# Reading a Binder Interface, One Mutation at a Time

The target is a restriction endonuclease from Gammaproteobacteria, possibly one domain of it.

Target sequence: MPINGRSKGHAFERDLIKKFQDEFGECASHLRRNLEQYQTAGKADIEFNNLMIEAKRYKSGNWHKEEWWDQALTSAGDEYLPILIYKYDRQPIKFVFRLSDLMGKGYESDTATVDYETGIMLMRELLEM

Starting binder, 63 residues: MSRIERLVAMGLALLARDTGNATSETIKEAKKYIRRRAKEMGFSDEEIKEVLREFDEVVKKLQ

Computed backbone of the complex, before any changes:
């Protein structure tokens, strides 16, 4: 039977949580337990302290969609900082940030899309590590 | 070393804005931000030079 897109998305979320545990150590230790809770409730979002992370995994493309960013904003609301992380087949993982969360006033309408290494460093900044 | 990498990442985020093209003005803006933020974080003049050198090297690789 062919692998459907939902199964591919769940695998990506598990991979991301493992990467976060490798990159952030003890700060990310609870994410494994939260993943099991989210998958049981049918939620796809990753909550990491003050961050709300929307993860998208698809076969083909080259850029994120506005609707994915809108989903990230909606999931984060006023309580969390939004991050969108996406990956296409045979392409590197990309992170999307709301620039005002990093830079402050004057950047409220800006987003930035960065590679994995930069994305991890920006997450460190937002997590105050 | 980690503090330097974070400042470089902040500068790279300014270059990676989705609503515009990177230009010489964008690079100037990012370096101005790096200098200001580094001073706020307590970097010495020598450390600021190192951060800006690292940033320039990363930007070269993107071009």
């Amino acid at each position: 039977m062919p692998i459907n897109g939902r199964s591919k998305g769940h695998a990506f979320e598990r991979d991301l949580i493992k990467k976060f545990q490798d990159e952030f150590g003890e700060c990310a230790s609870h994410l494994r337990r939260n993943l099991e809770q989210y998958q049981t409730a049918g939620k796809a979002d990753i909550e990491f302290n003050n961050l709300m992370i929307e993860a998208k995994r698809y076969k083909s493309g080259n850029w994120h969609k506005e609707e994915w960013w809108d989903q990230a904003l909606t999931s984060a609301g006023d309580e969390y900082l939004p991050i969108l992380i996406y990956k296409y087949d045979r392409q590197p993982i990309k992170f999307v940030f709301r620039l005002s969360d990093l830079m402050g006033k004057g950047y409220e309408s800006d987003t930035a899309t960065v590679d994995y290494e930069t994305g991890i460093m920006l997450m460190r900044e937002l997590l105050e590590m | 070393m980690s503090r330097i990498e974070r400042l470089v990442a902040m500068g790279l985020a300014l270059l990676a804005r989705d609503t515009g093209n990177a230009t010489s003005e964008t690079i100037k803006e990012a370096k101005k931000y790096i200098r200001r933020r580094a001073k706020e974080m307590g970097f010495s003049d020598e450390e600021i030079k190192e951060v800006l050198r690292e940033f320039d090297e990363v930007v070269k690789k993107l071009q």

Every structure and outcome here is computed, not measured: "binding" always means predicted binding.

## 1. A9V and R37S

**Problem.** On the binder's helix 1, A9 packs against the target's M121 and L122. On helix 2, R37 forms a salt bridge with the target's E125. Assess whether A9V with R37S damages predicted binding.

**Solution.** It does; predicted binding suffers badly, and the starting design remains the working design. V9 keeps both of its neighbors, but S37 has no lasting contact with the target. Serine carries no charge to pair with E125, which probably contributes to the loss.

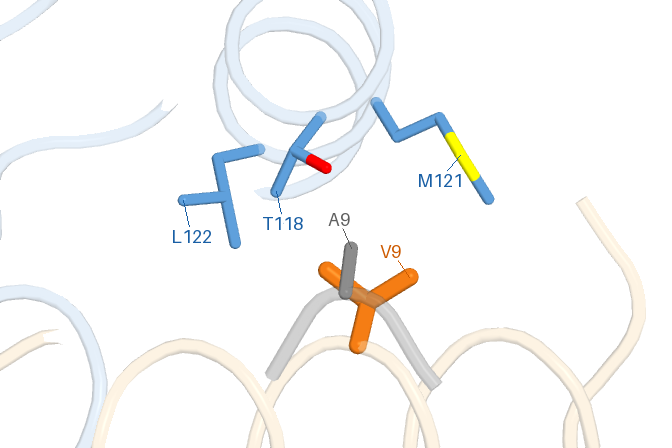
A9V near the target's T118, M121 and L122, with the old side chain in gray, the new one in orange and the target's residues in blue. Dashes in these pictures mark polar contacts in a single prediction; the description keeps to bonds found in a majority of the models.

## 2. E5L and R6L

**Problem.** Two neighbors on helix 1 change. E5 packs on the target's M121; R6 packs on E125, forms a salt bridge with it, and hydrogen-bonds to the backbone of M129. If E5L and R6L went into the binder, would the predicted complex be more or less stable?

**Solution.** Less stable, by a large predicted margin; the working design stays. L5 only grazes M121. L6 still lies against E125, but the salt bridge and the hydrogen bond are gone. Leucine is uncharged, so it cannot replace arginine's pairing with E125, a likely part of the cost.

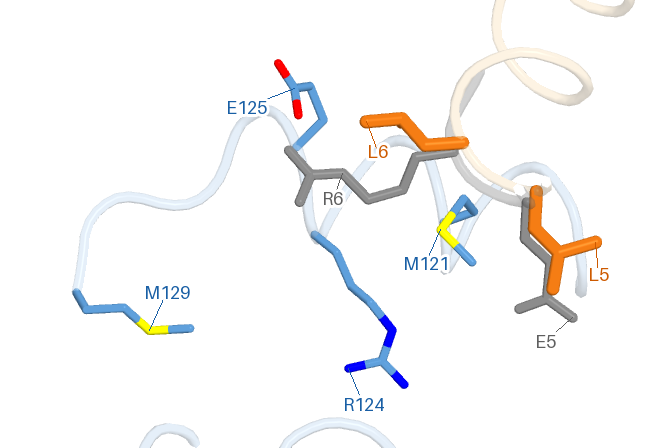
E5L and R6L beside the target's M121, R124, E125 and M129.

## 3. A16L and D18W

**Problem.** A16, at the end of helix 1, shares a backbone-to-backbone hydrogen bond with the target's T113. D18, in the loop that follows, bonds to T111 through its backbone and to T111 and T113 through its side chain, and packs on T111 and A112. Is predicted binding better after A16L and D18W, or not?

**Solution.** Not; it is predicted to be far worse, and neither mutation is kept. The model cannot place this design reliably, so new contacts cannot be read. Tryptophan is much larger than aspartate and has no charge, so it may fit poorly among D18's polar contacts.

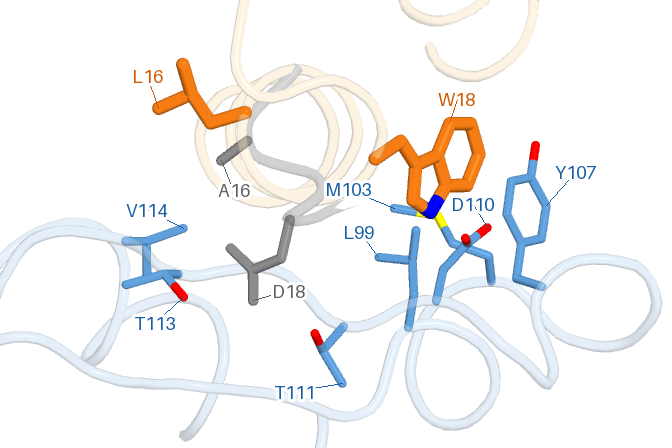
A16L and D18W, laid onto the earlier design's pose, near the target's L99, M103, Y107, D110, T111, T113 and V114.

## 4. A13K, A16Y and R17F

**Problem.** A13, on helix 1, sits at the edge of a largely greasy patch of the target that includes L99, L102 and L122. A16 makes its backbone bond to T113, and R17, in the loop, packs on L99 and D110. Which direction does the predicted affinity move with A13K, A16Y and R17F?

**Solution.** Downward, and steeply, in the prediction; the working design is unchanged. Again no trustworthy placement emerges. K13 would bring a positive charge to that greasy patch, one plausible problem among three simultaneous changes.

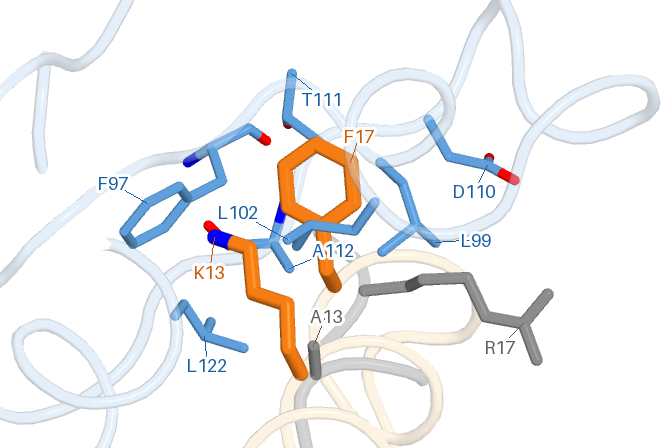
A13K and R17F, laid onto the earlier design's pose, near the target's F97, L99, L102, D110, T111, A112 and L122.

## 5. L14I, A16F and R17A

**Problem.** L14, on helix 1, packs on the target's M103 and Y107. A16 bonds to T113 through its backbone, and R17 packs on L99 and D110. Assess whether L14I, A16F and R17A together damage predicted binding.

**Solution.** They do; the predicted loss is large, and all three are dropped. The modelled position is too uncertain to show what replaces the old contacts. Alanine is short and uncharged, so A17 probably cannot do what R17 did beside L99 and D110. The trial does not separate that effect from the others.

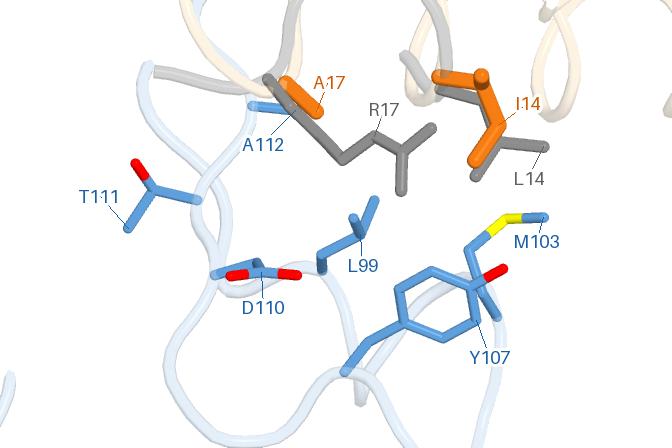
L14I and R17A near the target's L99, M103, Y107, D110, T111 and A112.

## 6. D18N and E29K

**Problem.** D18 has its hydrogen bonds to the target's T111 and T113. E29, on helix 2, hydrogen-bonds to Y107. If D18N and E29K went in, would the predicted complex be more or less stable?

**Solution.** Much less stable, as predicted, so the working design holds. The binding position is unclear, and no replacement contacts can be trusted. E29K reverses a charge, which may upset the surroundings of Y107, but the pair leaves the blame undivided.

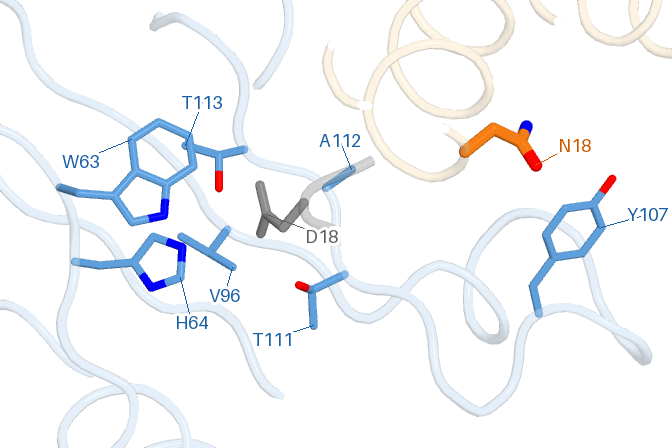
D18N, laid onto the earlier design's pose, near the target's W63, H64, V96, Y107, T111, A112 and T113.

## 7. E5D and L14Y

**Problem.** Both residues are on helix 1: E5 packs on the target's M121, L14 on M103 and Y107. Is predicted binding better after E5D and L14Y, or not?

**Solution.** Not; the prediction is far worse, and the design is set aside. It has no dependable placement. Tyrosine is larger than leucine and carries a polar group, so it may suit L14's place poorly. E5D keeps the charge but shortens the side chain, and its share is unknown.

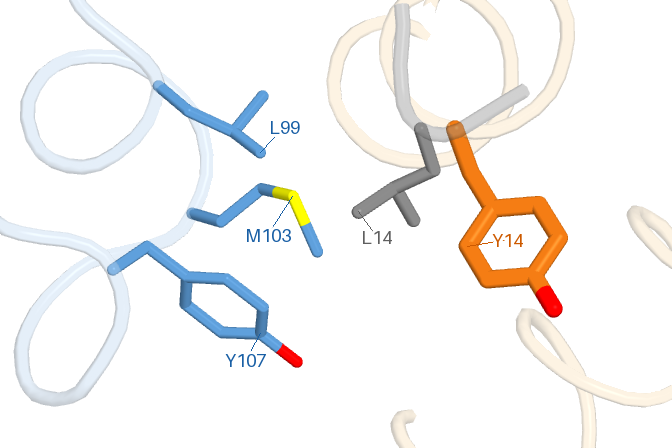
L14Y near the target's L99, M103 and Y107.

## 8. E5I and E29P

**Problem.** E5 again packs on M121 of the target, and E29 hydrogen-bonds to Y107 from helix 2. Which direction does the predicted affinity move with E5I and E29P?

**Solution.** Downward, by a large predicted step; nothing is carried forward. The model does not settle on a pose. Proline tends to disrupt a helix, so P29 could disturb helix 2, though E5I also removes a charge.

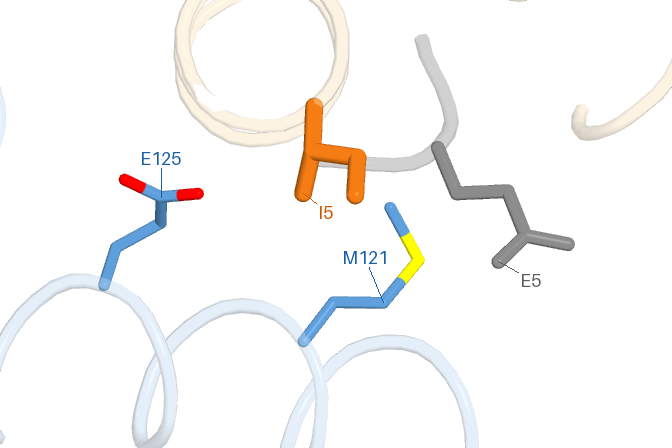
E5I near the target's M121 and E125.

## 9. A9L, A16W and E29T

**Problem.** A9 packs on the target's M121 and L122, A16 bonds to T113 through its backbone, and E29 hydrogen-bonds to Y107. Assess whether A9L, A16W and E29T damage predicted binding.

**Solution.** They do, severely, by prediction; the starting design is still the one to beat. With no reliable placement, the contacts give no explanation. Two small residues become larger at once, and crowding is a reasonable suspicion, no more.

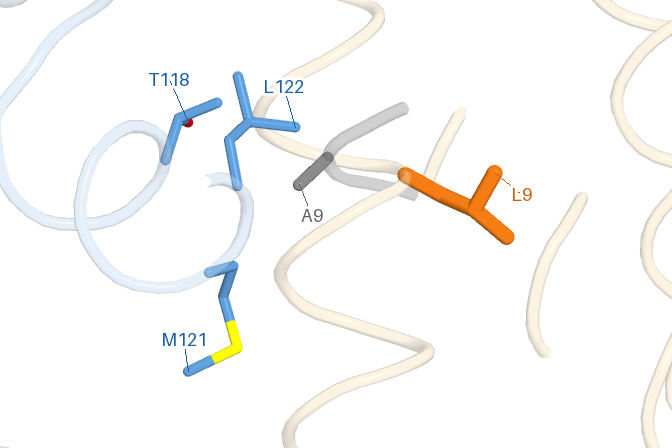
A9L, laid onto the earlier design's pose, near the target's T118, M121 and L122.

## 10. D18N and Y33F

**Problem.** D18N returns with a new partner. D18 bonds to the target's T111 and T113 and packs on T111 and A112; Y33, on helix 2, packs on M103. If D18N and Y33F went in, would the predicted complex be more or less stable?

**Solution.** More stable, in the prediction, and this becomes the working design. N18 keeps its backbone bond to T111, and its side chain now bonds to D110 and to the backbone of T111. F33 still packs on M103. Losing aspartate's negative charge probably makes it easier to sit beside the acidic D110. Y33F may also help; the two are not separated.

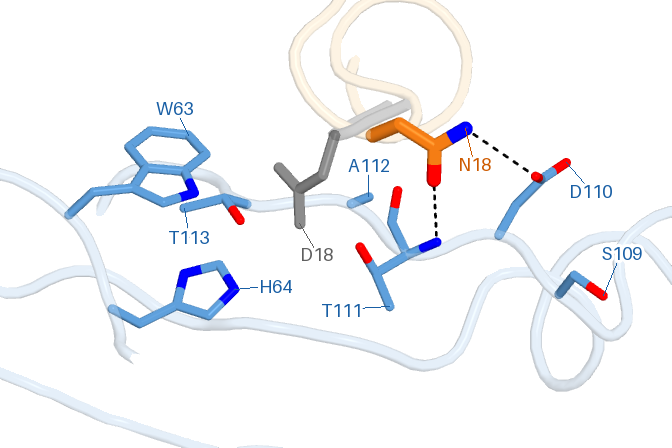
D18N near the target's W63, H64, S109, D110, T111, A112 and T113.

## 11. M1R and A16F

**Problem.** In the working design, M1 brushes the target's R124, and A16 lies loosely near T111, A112, T113 and V114. Is predicted binding better after M1R and A16F, or not?

**Solution.** Better, yes, by prediction; both mutations are kept. Yet R1 holds no steady contact, and F16 only skims T111, A112 and T113. R6 regains its bond to the backbone of M129, while A13 loses L122 and R17 loses D110. The contacts do not really explain the gain.

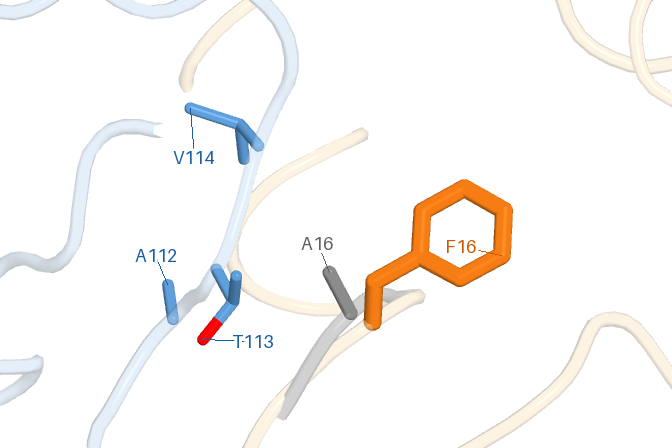
A16F near the target's A112, T113 and V114.

## 12. R6P and T19D

**Problem.** R6 now packs on the target's M121, R124 and E125, with its salt bridge to E125 and its bond to the backbone of M129. T19, in the loop, packs on W63. Which direction does the predicted affinity move with R6P and T19D?

**Solution.** Downward, plainly, in the prediction; the working design stays. D19 keeps W63 and gains a hydrogen bond to T113, but P6 touches only E125. Proline has no charge for the salt bridge, a likely reason for the loss.

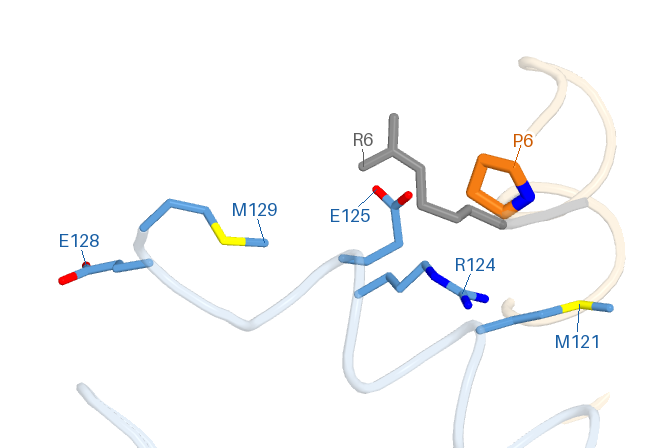
R6P near the target's M121, R124, E125, E128 and M129.

## 13. L14M and G20E

**Problem.** L14 packs on the target's M103 and Y107; G20, in the loop, has no steady contact. Assess whether L14M and G20E damage predicted binding.

**Solution.** They don't; predicted binding is about the same, and the working design is retained. M14 keeps Y107 but loses M103, while E20 packs on W63 as T19 leaves it. M10 picks up L102 and M103. Gains and losses seem to offset each other.

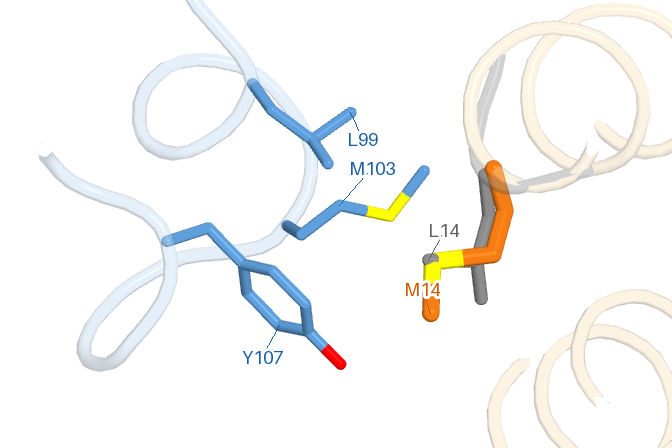
L14M near the target's L99, M103 and Y107.

## 14. M10L, R17I and G20E

**Problem.** M10, on helix 1, packs on the target's L122 and E125. R17 packs on L99, and G20 has no steady contact. If M10L, R17I and G20E went in, would the predicted complex be more or less stable?

**Solution.** Far less stable, according to the prediction; the mutations are not kept. The pose is too doubtful to read. R17I removes a positive charge near the acidic D110, which may matter, but three changes came together.

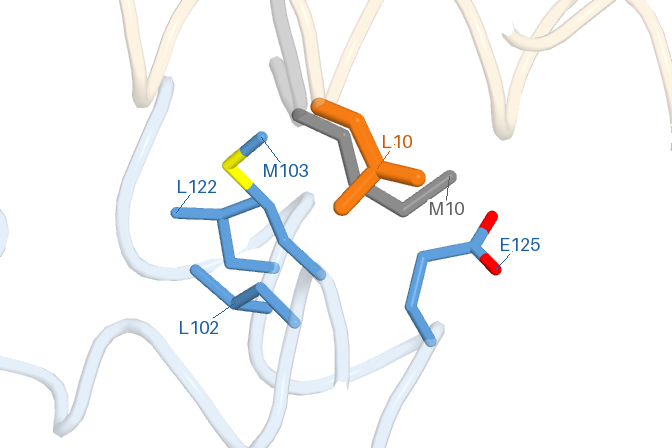
M10L near the target's L102, M103, L122 and E125.

## 15. A9E, L12K and T19S

**Problem.** On helix 1, A9 packs on the target's L122 and L12 on T118. In the loop, T19 packs on W63. Is predicted binding better after A9E, L12K and T19S, or not?

**Solution.** Not; it is predicted to be much worse, and the working design continues. No firm placement survives. E9 would set a charge against greasy L122, a probable handicap, though its share is not isolated.

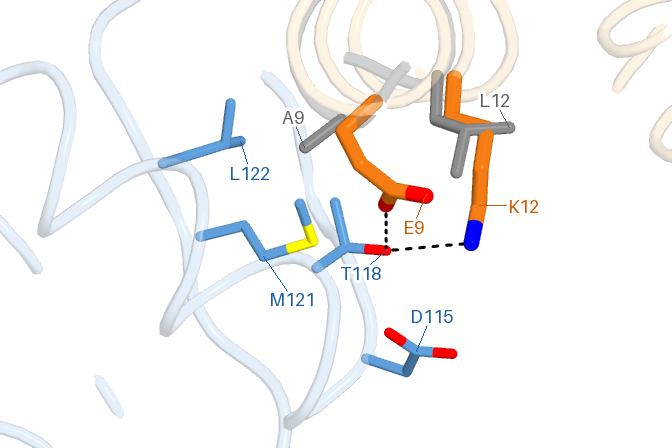
A9E and L12K near the target's D115, T118, M121 and L122.

## 16. E5D and R17N

**Problem.** E5 packs on the target's M121, and R17 on L99. Which direction does the predicted affinity move with E5D and R17N?

**Solution.** Sharply downward, in the prediction; neither is adopted. Surprisingly, D5 keeps M121, and N17 packs on L99 and D110 and even hydrogen-bonds to D110. Only T19's contact with W63 disappears. Asparagine lacks arginine's positive charge, which may count, but the contacts alone do not account for so large a drop.

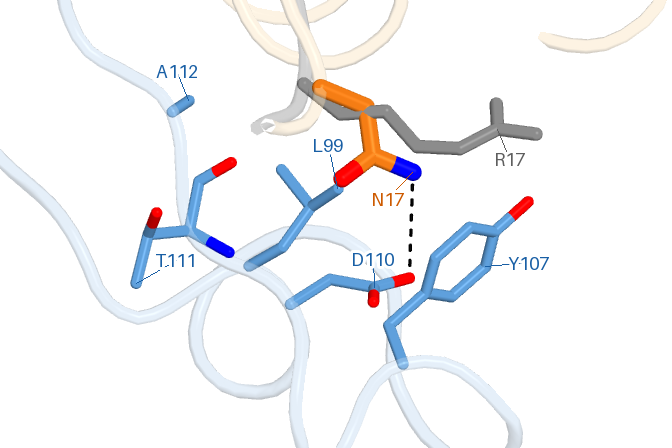
R17N near the target's L99, Y107, D110, T111 and A112.

## 17. M10L, G20E and L62Q

**Problem.** M10L and G20E return, now with L62Q. M10 packs on the target's L122 and E125; G20 and L62, the latter on helix 3, have no steady contact. Assess whether this trio damages predicted binding.

**Solution.** It doesn't; predicted binding improves, and this is the new working design. L10 packs on L102 instead, E20 on W63, and Q62 hydrogen-bonds to D115. R17 also gains Y107 and D110. Glutamine is polar where leucine is not, so Q62 plausibly helps. The result also shifts suspicion for the earlier M10L failure toward R17I.

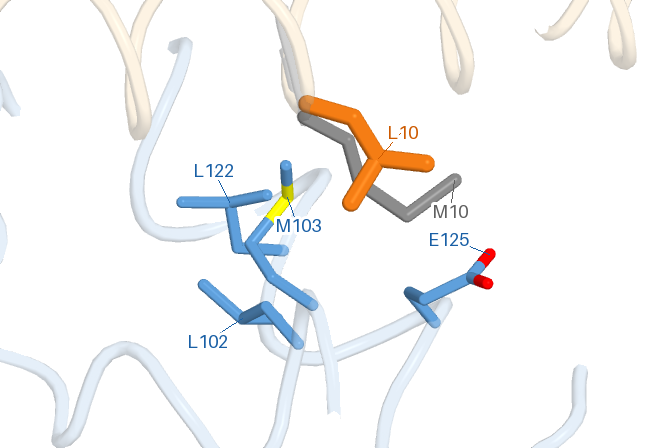
M10L near the target's L102, M103, L122 and E125.

## 18. L14M and S24P

**Problem.** L14 packs on the target's M103 and Y107, while S24, on helix 2, touches nothing steadily. If L14M and S24P went in, would the predicted complex be more or less stable?

**Solution.** About equally stable, by prediction, so the working design is unchanged. M14 keeps both neighbors, and P24 is as idle as S24 was. Methionine is also greasy and similar in size to leucine, which fits the small effect.

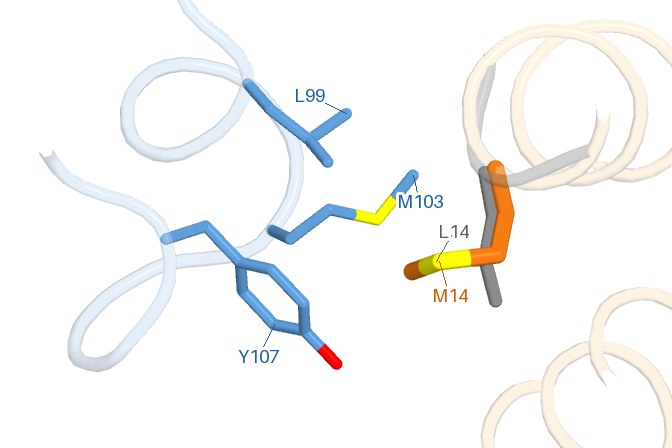
L14M near the target's L99, M103 and Y107.

## 19. R17Q, E20S and Q62Y

**Problem.** R17 packs on the target's L99, Y107 and D110, E20 on W63, and Q62 hydrogen-bonds to D115. Is predicted binding better after R17Q, E20S and Q62Y, or not?

**Solution.** Not; it is predicted to be worse, and the working design stands. Y62 keeps its bond to D115, but Q17 retains only L99 and S20 reaches nothing. Glutamine has no charge to offer D110, a likely part of the loss.

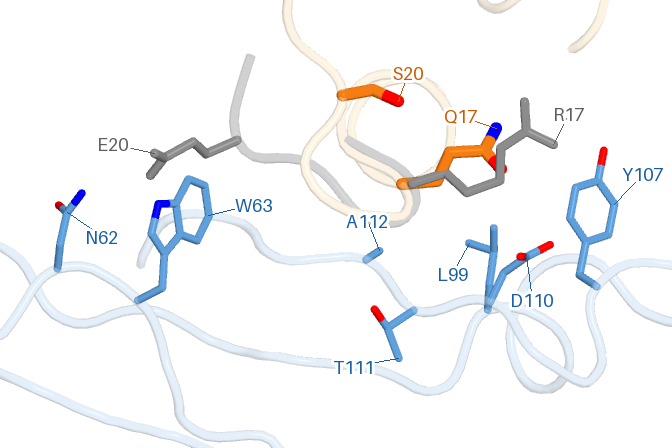
R17Q and E20S near the target's N62, W63, L99, Y107, D110, T111 and A112.

## The design that remains

The best design is the one carrying M1R, M10L, A16F, D18N, G20E, Y33F and L62Q, predicted to bind far better than the start.

Final binder: RSRIERLVALGLALLFRNTENATSETIKEAKKFIRRRAKEMGFSDEEIKEVLREFDEVVKKQQ

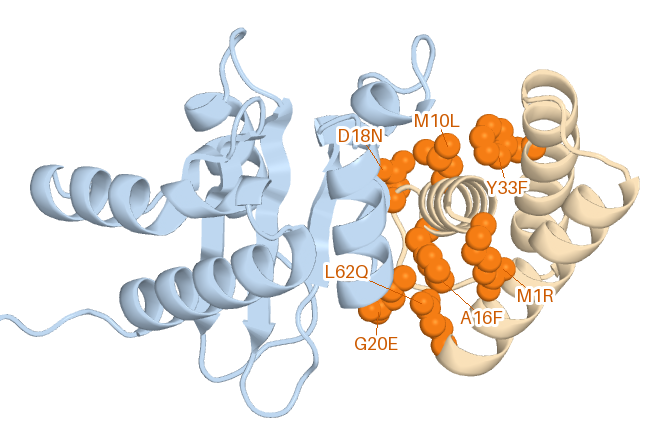
The whole final complex, with the target in pale blue, the binder in pale orange, and the side chains that differ from the start as orange spheres.

## What this target wants from a binder

The predictions favor a helix 1 with a greasy face and a charged edge. Positions 9, 10 and 14 meet M121, L122, L102, M103 and Y107: keep 9 as alanine, since valine, leucine and glutamate all came with losses, and keep 14 as leucine or methionine. At position 6, arginine suits E125; leucine and proline both accompanied losses. Glutamate at 5 is the safe choice, though its replacements were never tested alone.

In the loop, keep R17 near L99, Y107 and D110: all five of its replacements came with losses, always in company. Asparagine at 18 suits D110 and T111, and glutamate at 20 can cover W63. On helix 2, keep E29 and favor phenylalanine at 33 against M103; on helix 3, a polar residue at 62 can reach D115.

Avoid giving up the charges at 6 and 17, or placing new ones against the greasy patch. Position 16 stays open: phenylalanine appears in both a failed and a successful combination, so size alone does not decide it.